# Fitting an antibody Fv to a bacterial YciI family protein

The site on this bacterial YciI family protein posed a problem of mixed chemistry. Its helices, loops and short stretch of strand placed methionines and aromatic rings alongside charged and amide groups. A binder had to cover the greasy parts without stranding polar groups away from both water and a partner.

Nothing here was measured: the structures were predicted, and each effect came from comparing how the computed interfaces scored.

Target sequence: MNWYLLRLTAGRPDFAYTMTEAEQAVMGRHSAYWRGHLDEGTALIFSPVADPAGAWGLCIVQAVDAQAAAALTDADPAVVEGVGSYQVLQLFSPVLR

Starting Fv: VH: QVQLQESGPGLVKPSETLSLTCTVSGFSVTDSFLHWVRQAPGKGLEWLGVIWMGEFTFYNTPFTSRLTISVDTSKNQFSLKLSSVTAADTAVYYCARSGEGYLDHWGQGTLVTVSS VL: EIVLTQSPDFQSVTPKEKVTITCRASQSVGNNLHWYQQKPDQSPKLLIKHASTLVSGIPSRFSGSGSGTDFTLTINSLEAEDAATYYCQQFTGMRLTFGQGTKLEIK

Folding the sequences together gives this model.
Amino acid sequence: MNWYLLRLTAGRPDFAYTMTEAEQAVMGRHSAYWRGHLDEGTALIFSPVADPAGAWGLCIVQAVDAQAAAALTDADPAVVEGVGSYQVLQLFSPVLR
Amino acid sequence: QVQLQESGPGLVKPSETLSLTCTVSGFSVTDSFLHWVRQAPGKGLEWLGVIWMGEFTFYNTPFTSRLTISVDTSKNQFSLKLSSVTAADTAVYYCARSGEGYLDHWGQGTLVTVSS
Amino acid sequence: EIVLTQSPDFQSVTPKEKVTITCRASQSVGNNLHWYQQKPDQSPKLLIKHASTLVSGIPSRFSGSGSGTDFTLTINSLEAEDAATYYCQQFTGMRLTFGQGTKLEIK
């Protein structure tokens, strides 16, 4: 098992503070999707990041390879509904508590 | 119709935990920013904190050690717990929703008095 | 943290007067500045969103202007029902702040 950083960015920097009702509903489904993976142990960390350049979504996952990690991002409602896109970055072996 | 309504005890003893619930209808608690705001008698509005997507909390700095905001998705509710209360925590407590940066819907407010 | 400072804190006003309330932000908020009216024993009511957009159902005597750090709420011809406390608000970086409020009373 390898470790991957999944970085979700929206199409605009102020997305989190300017969401339409439709976009809010997508983000609710997006959250439920990653909560499911967190409960299963596939995801370790799931959180928005309060970046001054614009909020983005962080997820840390375990997957057998980069293609398996990318498949997790492709199934995210935020991607399916065209709200955002992911970067998939492999971690070195992380130091954990 | 979008509605929010606060409920909980109106009286809390000093050093105990203030606990309130906001019941939401017309939208899911996971779909919006959901806020707690309070107002001491004769004073201004004070933001306590927010929960987003039913998971992610951000608390106003004075409250980070005492405040917990959480959701119950099965009941479509979100809750406030404020520990170690004093008379300074006597206020009307509001729940409210935002989506485009402003608080578009508010509960009616509930007065909580901290007294022996 | 973005601090919002309103001016004045209190104003005693005569009906039909033009009333101006200001809100200054410690950092730029762009147009993400909103105004509320609160009457005694009531929840706050949204008046103006995004600096200058009047909310549906709010009387046209209310208007908002400004951007960045300096904002103004104007009541063009004050009516007795406009006696209330007024707040500005911003929400950026997951933190929401209110101005300290401006109380208007009728002379």

Binder residues are marked VH or VL and numbered sequentially along each chain. Each step was compared with the working design, meaning the best so far, and its mutations were carried forward only if they improved on it.

## Step 1: VH D31S and F56D

VH D31 in CDR-H1 rested against target A25, while VH F56 in CDR-H2 covered target strand residues F46, S47 and P48. Replacing both sharply reduced predicted binding, and the complex could not be modelled reliably. A carboxylate probably suited that largely nonpolar strand poorly, although the two effects were not separated.

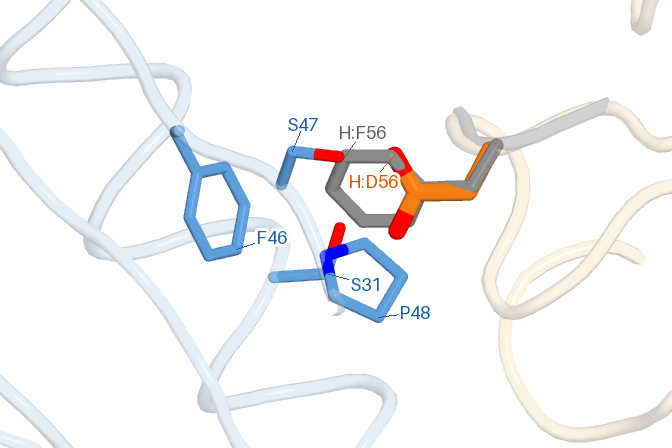
VH F56D is overlaid on the earlier design's pose, with the old side chain gray, the new one orange, and target S31, F46, S47 and P48 blue. Throughout, dashed lines are the polar contacts of just the one model drawn; only those that persist from model to model count as bonds in the text.

## Step 2: VH T30Q and E100I

VH T30 in CDR-H1 grazed target G28, and VH E100 in CDR-H3 skimmed target Y17 through T20. The pair was computed to be unfavorable. The glutamine brushed target G28 and A32, the isoleucine settled against target T18, and VH S32 lost its hydrogen bond to target Q24. That loss may have outweighed the added packing.

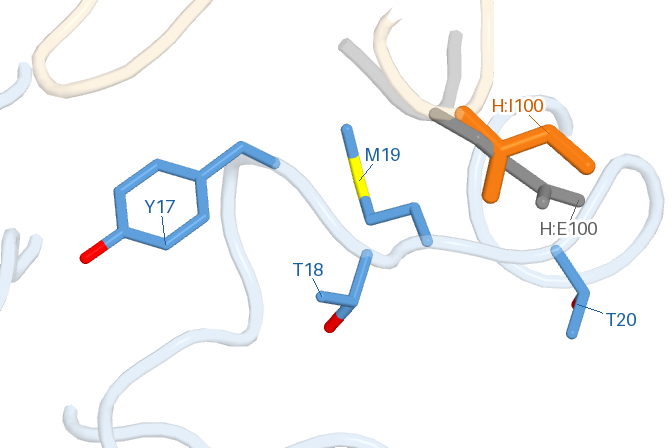
VH E100I is shown with target Y17, T18, M19 and T20.

## Step 3: VH E100Y

VH E100, with its light contacts along target Y17 through T20, became tyrosine. Predicted affinity fell steeply. No dependable binding geometry emerged, so the cause was uncertain, but this position may have preferred a flexible, charged side chain to a bulky ring.

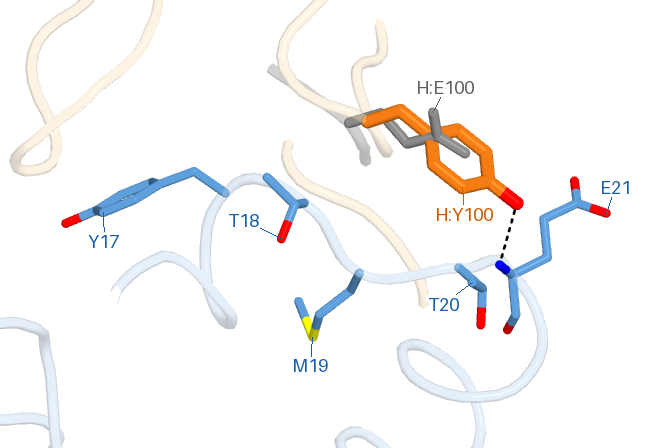
VH E100Y appears beside target residues Y17 through E21.

## Step 4: VH T30V

Valine replaced VH T30, which only just reached target G28. Predicted binding was essentially unchanged, and threonine stayed. Valine sat more firmly on that helical glycine, but exchanging a hydroxyl for a methyl presumably buried too little extra surface to matter.

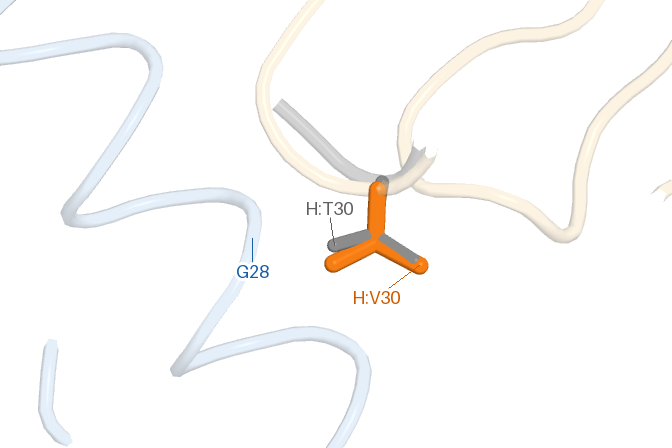
VH T30V is drawn with target G28.

## Step 5: VH S32N

VH S32 in CDR-H1, hydrogen-bonded to target Q24, became asparagine. This left predicted affinity about level. The amide preserved the bond, suggesting that either neutral polar group could serve. Elsewhere, VH D31 left target A25 and VH R97 lost its salt bridge to target E21, with no evident net cost.

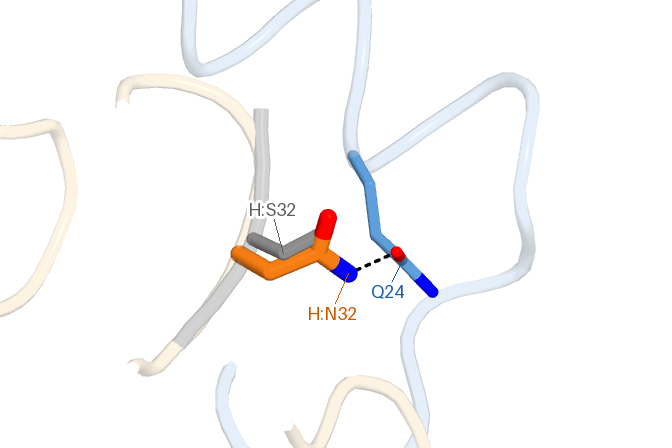
VH S32N is shown next to target Q24.

## Step 6: VL F91M

In CDR-L3, VL F91 made glancing contact with target Y17. Methionine there reduced predicted binding. It found no stable target contact, and the backbone hydrogen bond from VL G93 to target Y17 disappeared. The ring may have helped shape the loop around that tyrosine.

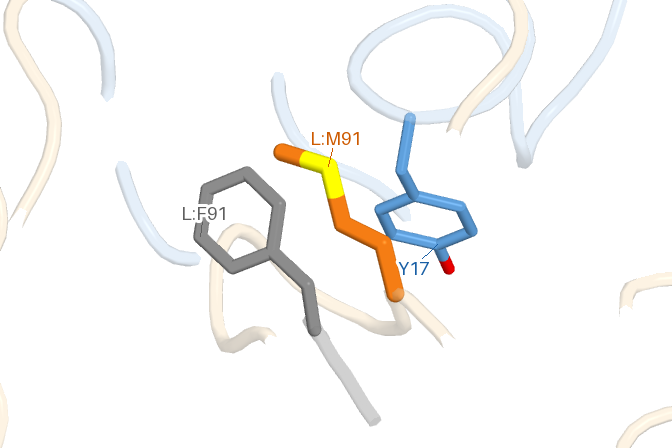
VL F91M appears with target Y17.

## Step 7: VH M53W and F56S

VH M53 in CDR-H2 lay against target M27 and S31, with a backbone hydrogen bond to the latter, while VH F56 covered target F46 through P48. The double mutation was computed to be strongly unfavorable and gave no trustworthy placement. Crowding at the helix, lost coverage of the strand, or both could have been responsible.

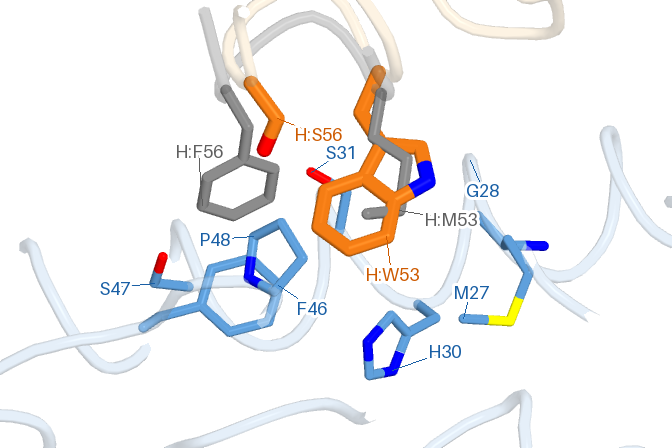
VH M53W and F56S are shown with target residues including M27, S31, F46 and P48.

## Step 8: VH D31N

VH D31, resting on target A25, was exchanged for its neutral amide. Predicted binding hardly moved, so the mutation was not kept. Asparagine held the same contact, although VH M53 lost its backbone hydrogen bond to target S31. The negative charge therefore seemed dispensable.

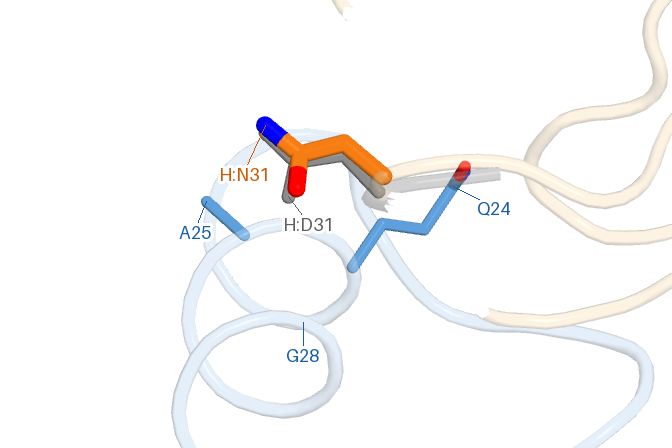
VH D31N is drawn beside target Q24, A25 and G28.

## Step 9: VH S32D

Aspartate took the place of VH S32, the hydrogen-bond partner of target Q24. A large fall in predicted affinity followed, and the Fv could not be placed with confidence. Since similarly sized asparagine had been tolerated, charge was the likelier problem: a carboxylate is costly to remove from water and cannot donate a hydrogen bond.

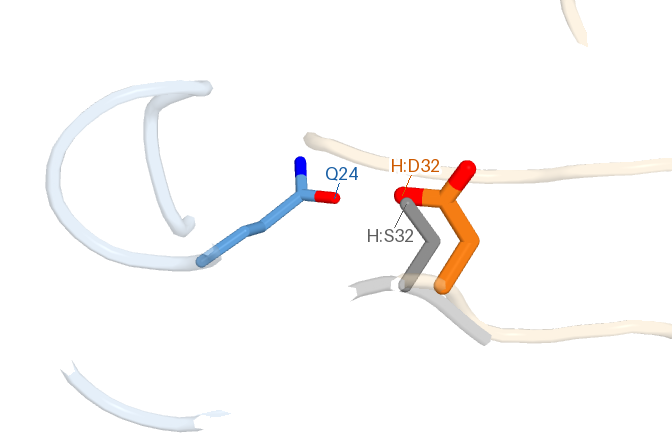
VH S32D appears alongside target Q24.

## Step 10: VH M53F

VH M53, which contacted target M27 and S31, became phenylalanine. Predicted binding improved, and the mutation entered the working design.

The ring spread across target M19, Q24, M27 and G28. Glycine leaves a shallow hollow on a helix, and a flat ring plausibly filled it well while meeting both methionines. VH S98 gained a backbone hydrogen bond to target Q24 as VH S32 lost its own bond there. VH E100 also closed onto target T20, while VH W52 lost its packing against target M19.

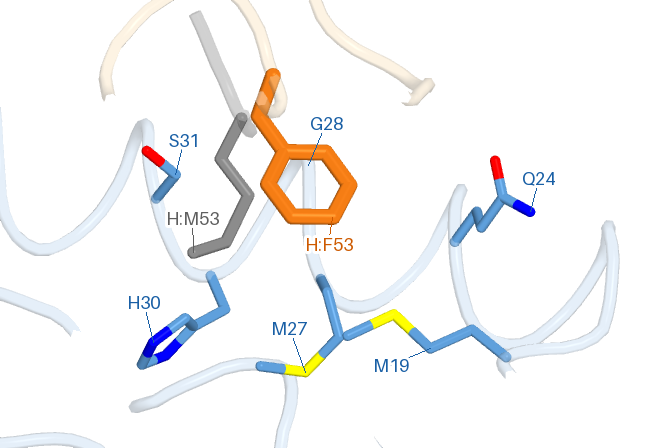
VH M53F is shown among target M19, Q24, M27, G28, H30 and S31.

## Step 11: VH G99V

VH G99 in CDR-H3 had only faint contact with target M19 and Q24. With valine there, predicted affinity rose markedly, and this became the working design. The new side chain pressed against target E21. It probably filled empty space beside the glutamate's nonpolar stem, and its branching may also have restrained the loop.

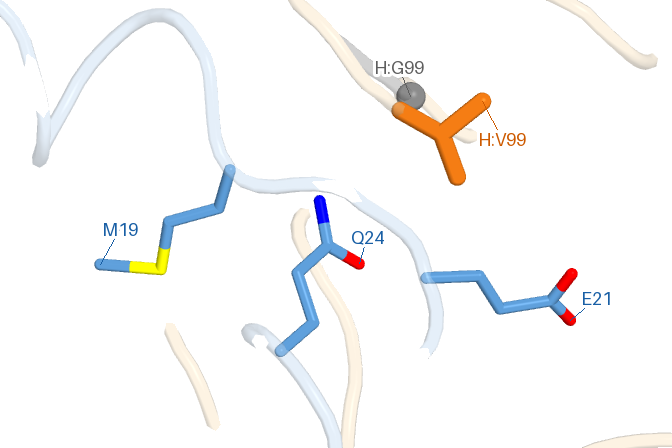
VH G99V is drawn with target M19, E21 and Q24.

## Step 12: VH D31S and F58V

By now VH D31 only skirted target Q24, A25 and G28, while VH F58 in CDR-H2 leaned on target P48. The combination was computed to be favorable, and both mutations were carried forward.

Serine remained peripheral, and valine had no persistent target contact. However, VL F91 gained packing against target Y17, VL M94 traded target A50 for A16, and VH F56 drew away from target S47. A small shift of the Fv may have seated VL better, but neither mutation could be credited alone.

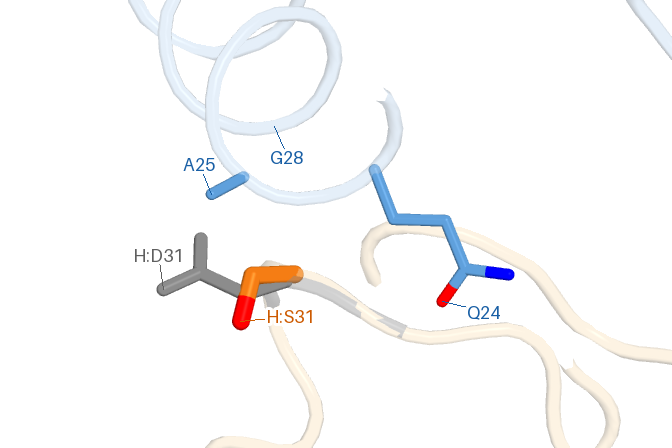
VH D31S appears with target Q24, A25 and G28.

## Step 13: VH E55W and VL M94L

VH E55 in CDR-H2 formed a salt bridge with target R35, and VL M94 in CDR-L3 lay against target A16 and Y17. Together the mutations reduced predicted binding. Leucine kept both contacts, whereas tryptophan rested on the arginine without pairing its charge. The missing salt bridge was the more obvious suspect, though leucine might have contributed.

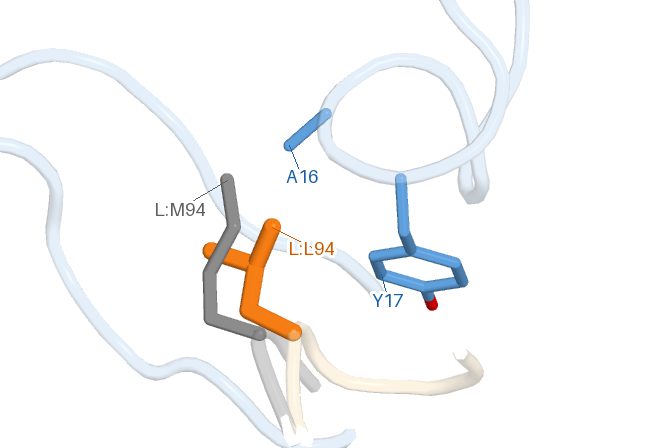
VL M94L is shown beside target A16 and Y17.

## Step 14: VH F56T

VH F56, now spanning target F46 and P48, became threonine. Predicted affinity dropped heavily. Threonine retained only the proline contact, apparently being too short to bridge both residues. Packing between VH F53 and target S31 also vanished, as did a hydrogen bond between VL N32 and target D14.

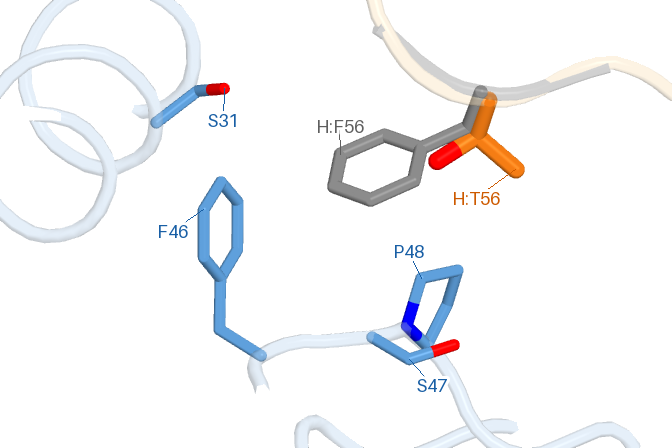
VH F56T is drawn with target S31, F46, S47 and P48.

## Step 15: VH F56Q and VL F91L

Two rings were exchanged: VH F56 on target F46 and P48, and VL F91 on target Y17. Predicted binding was greatly reduced. Glutamine merely brushed target S31, F46 and P48, and leucine scarcely reached target Y17. Looser packing in both places probably mattered, in unknown proportions.

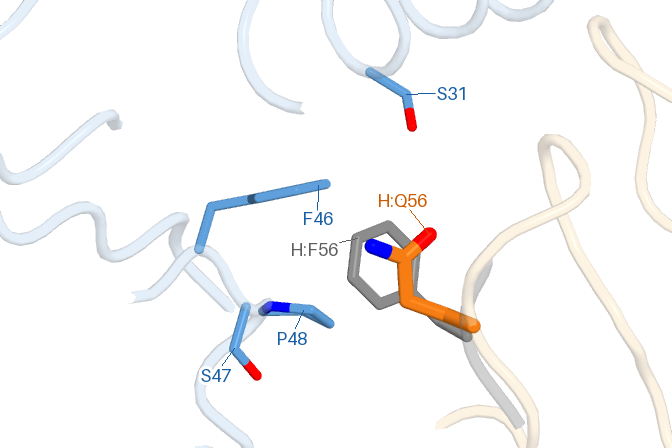
VH F56Q appears near target S31, F46, S47 and P48.

## Step 16: VH F56L

Leucine was substituted for VH F56 over target F46 and P48. The change was computed to be highly unfavorable. Leucine held only the proline, and VH F53 lost its contact with target S31. Hydrophobicity alone thus seemed insufficient, pointing to a need for the ring's reach and flat face.

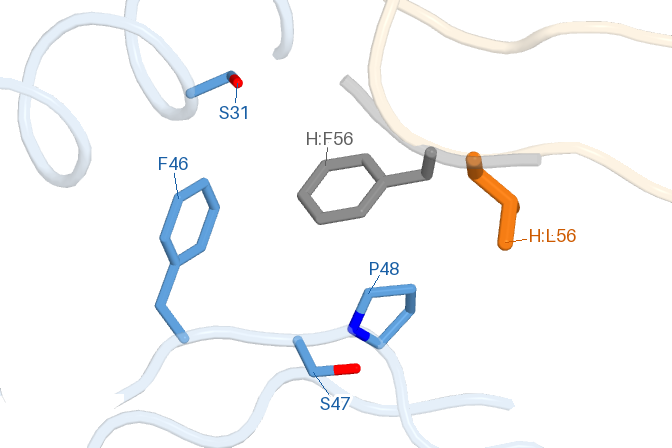
VH F56L is shown with target S31, F46, S47 and P48.

## Step 17: VH R97H and V99Y

Both CDR-H3 residues engaged target E21, VH R97 through a salt bridge and VH V99 through packing. Predicted affinity fell when they were replaced, and the working design stood. Tyrosine covered target T20 and E21, and VH F56 regained target S47, but histidine only grazed target Q24. The extra packing may not have repaid the lost charge pair, although tyrosine's bulk could also have hurt.

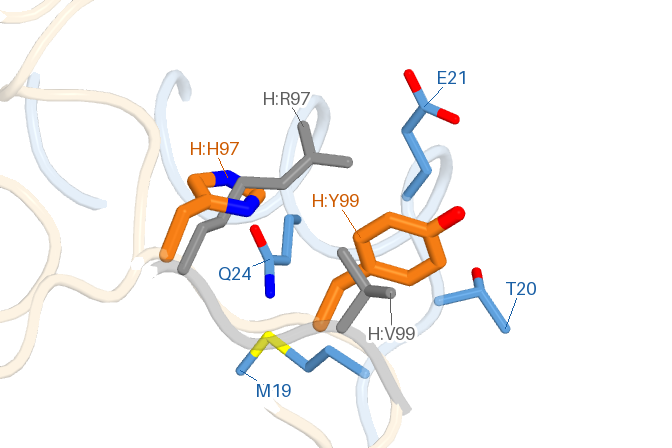
VH V99Y and R97H are drawn with target M19, T20, E21 and Q24.

## The resulting design and what this target wants

The best design came from step 12 and carried VH D31S, M53F, F58V and G99V. Its predicted binding was greatly improved over the start, and its interface was modelled with confidence.

Final Fv: VH: QVQLQESGPGLVKPSETLSLTCTVSGFSVTSSFLHWVRQAPGKGLEWLGVIWFGEFTVYNTPFTSRLTISVDTSKNQFSLKLSSVTAADTAVYYCARSVEGYLDHWGQGTLVTVSS VL: EIVLTQSPDFQSVTPKEKVTITCRASQSVGNNLHWYQQKPDQSPKLLIKHASTLVSGIPSRFSGSGSGTDFTLTINSLEAEDAATYYCQQFTGMRLTFGQGTKLEIK

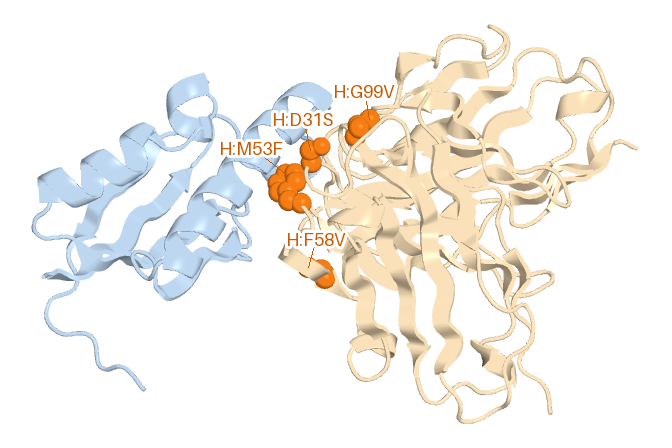
The whole final complex shows the target in pale blue, the binder in pale orange, and the side chains changed from the start as orange spheres.

The predictions favored two phenylalanines in CDR-H2: VH F53 against the target helix around M27 and G28, and VH F56 across target F46 and P48. They also favored a compact branched side chain, valine, at VH 99 beside target E21. Single mutations supported all three choices.

Around these, the preferred design paired VH E55 with target R35 and VH R97 with target E21, though both binder residues were changed only in double mutants. VL F91, T92 and M94 gathered around target Y17, with a ring preferred to methionine at VL 91. VH 30 and 31 tolerated conservative changes, and VH 32 accepted small, neutral polar groups.

The predictions argued most strongly against a nonaromatic residue at VH 56, aspartate at VH 32 and tyrosine at VH 100. Overall, they favored close packing on the target's helix and strand, with complementary charges kept alongside.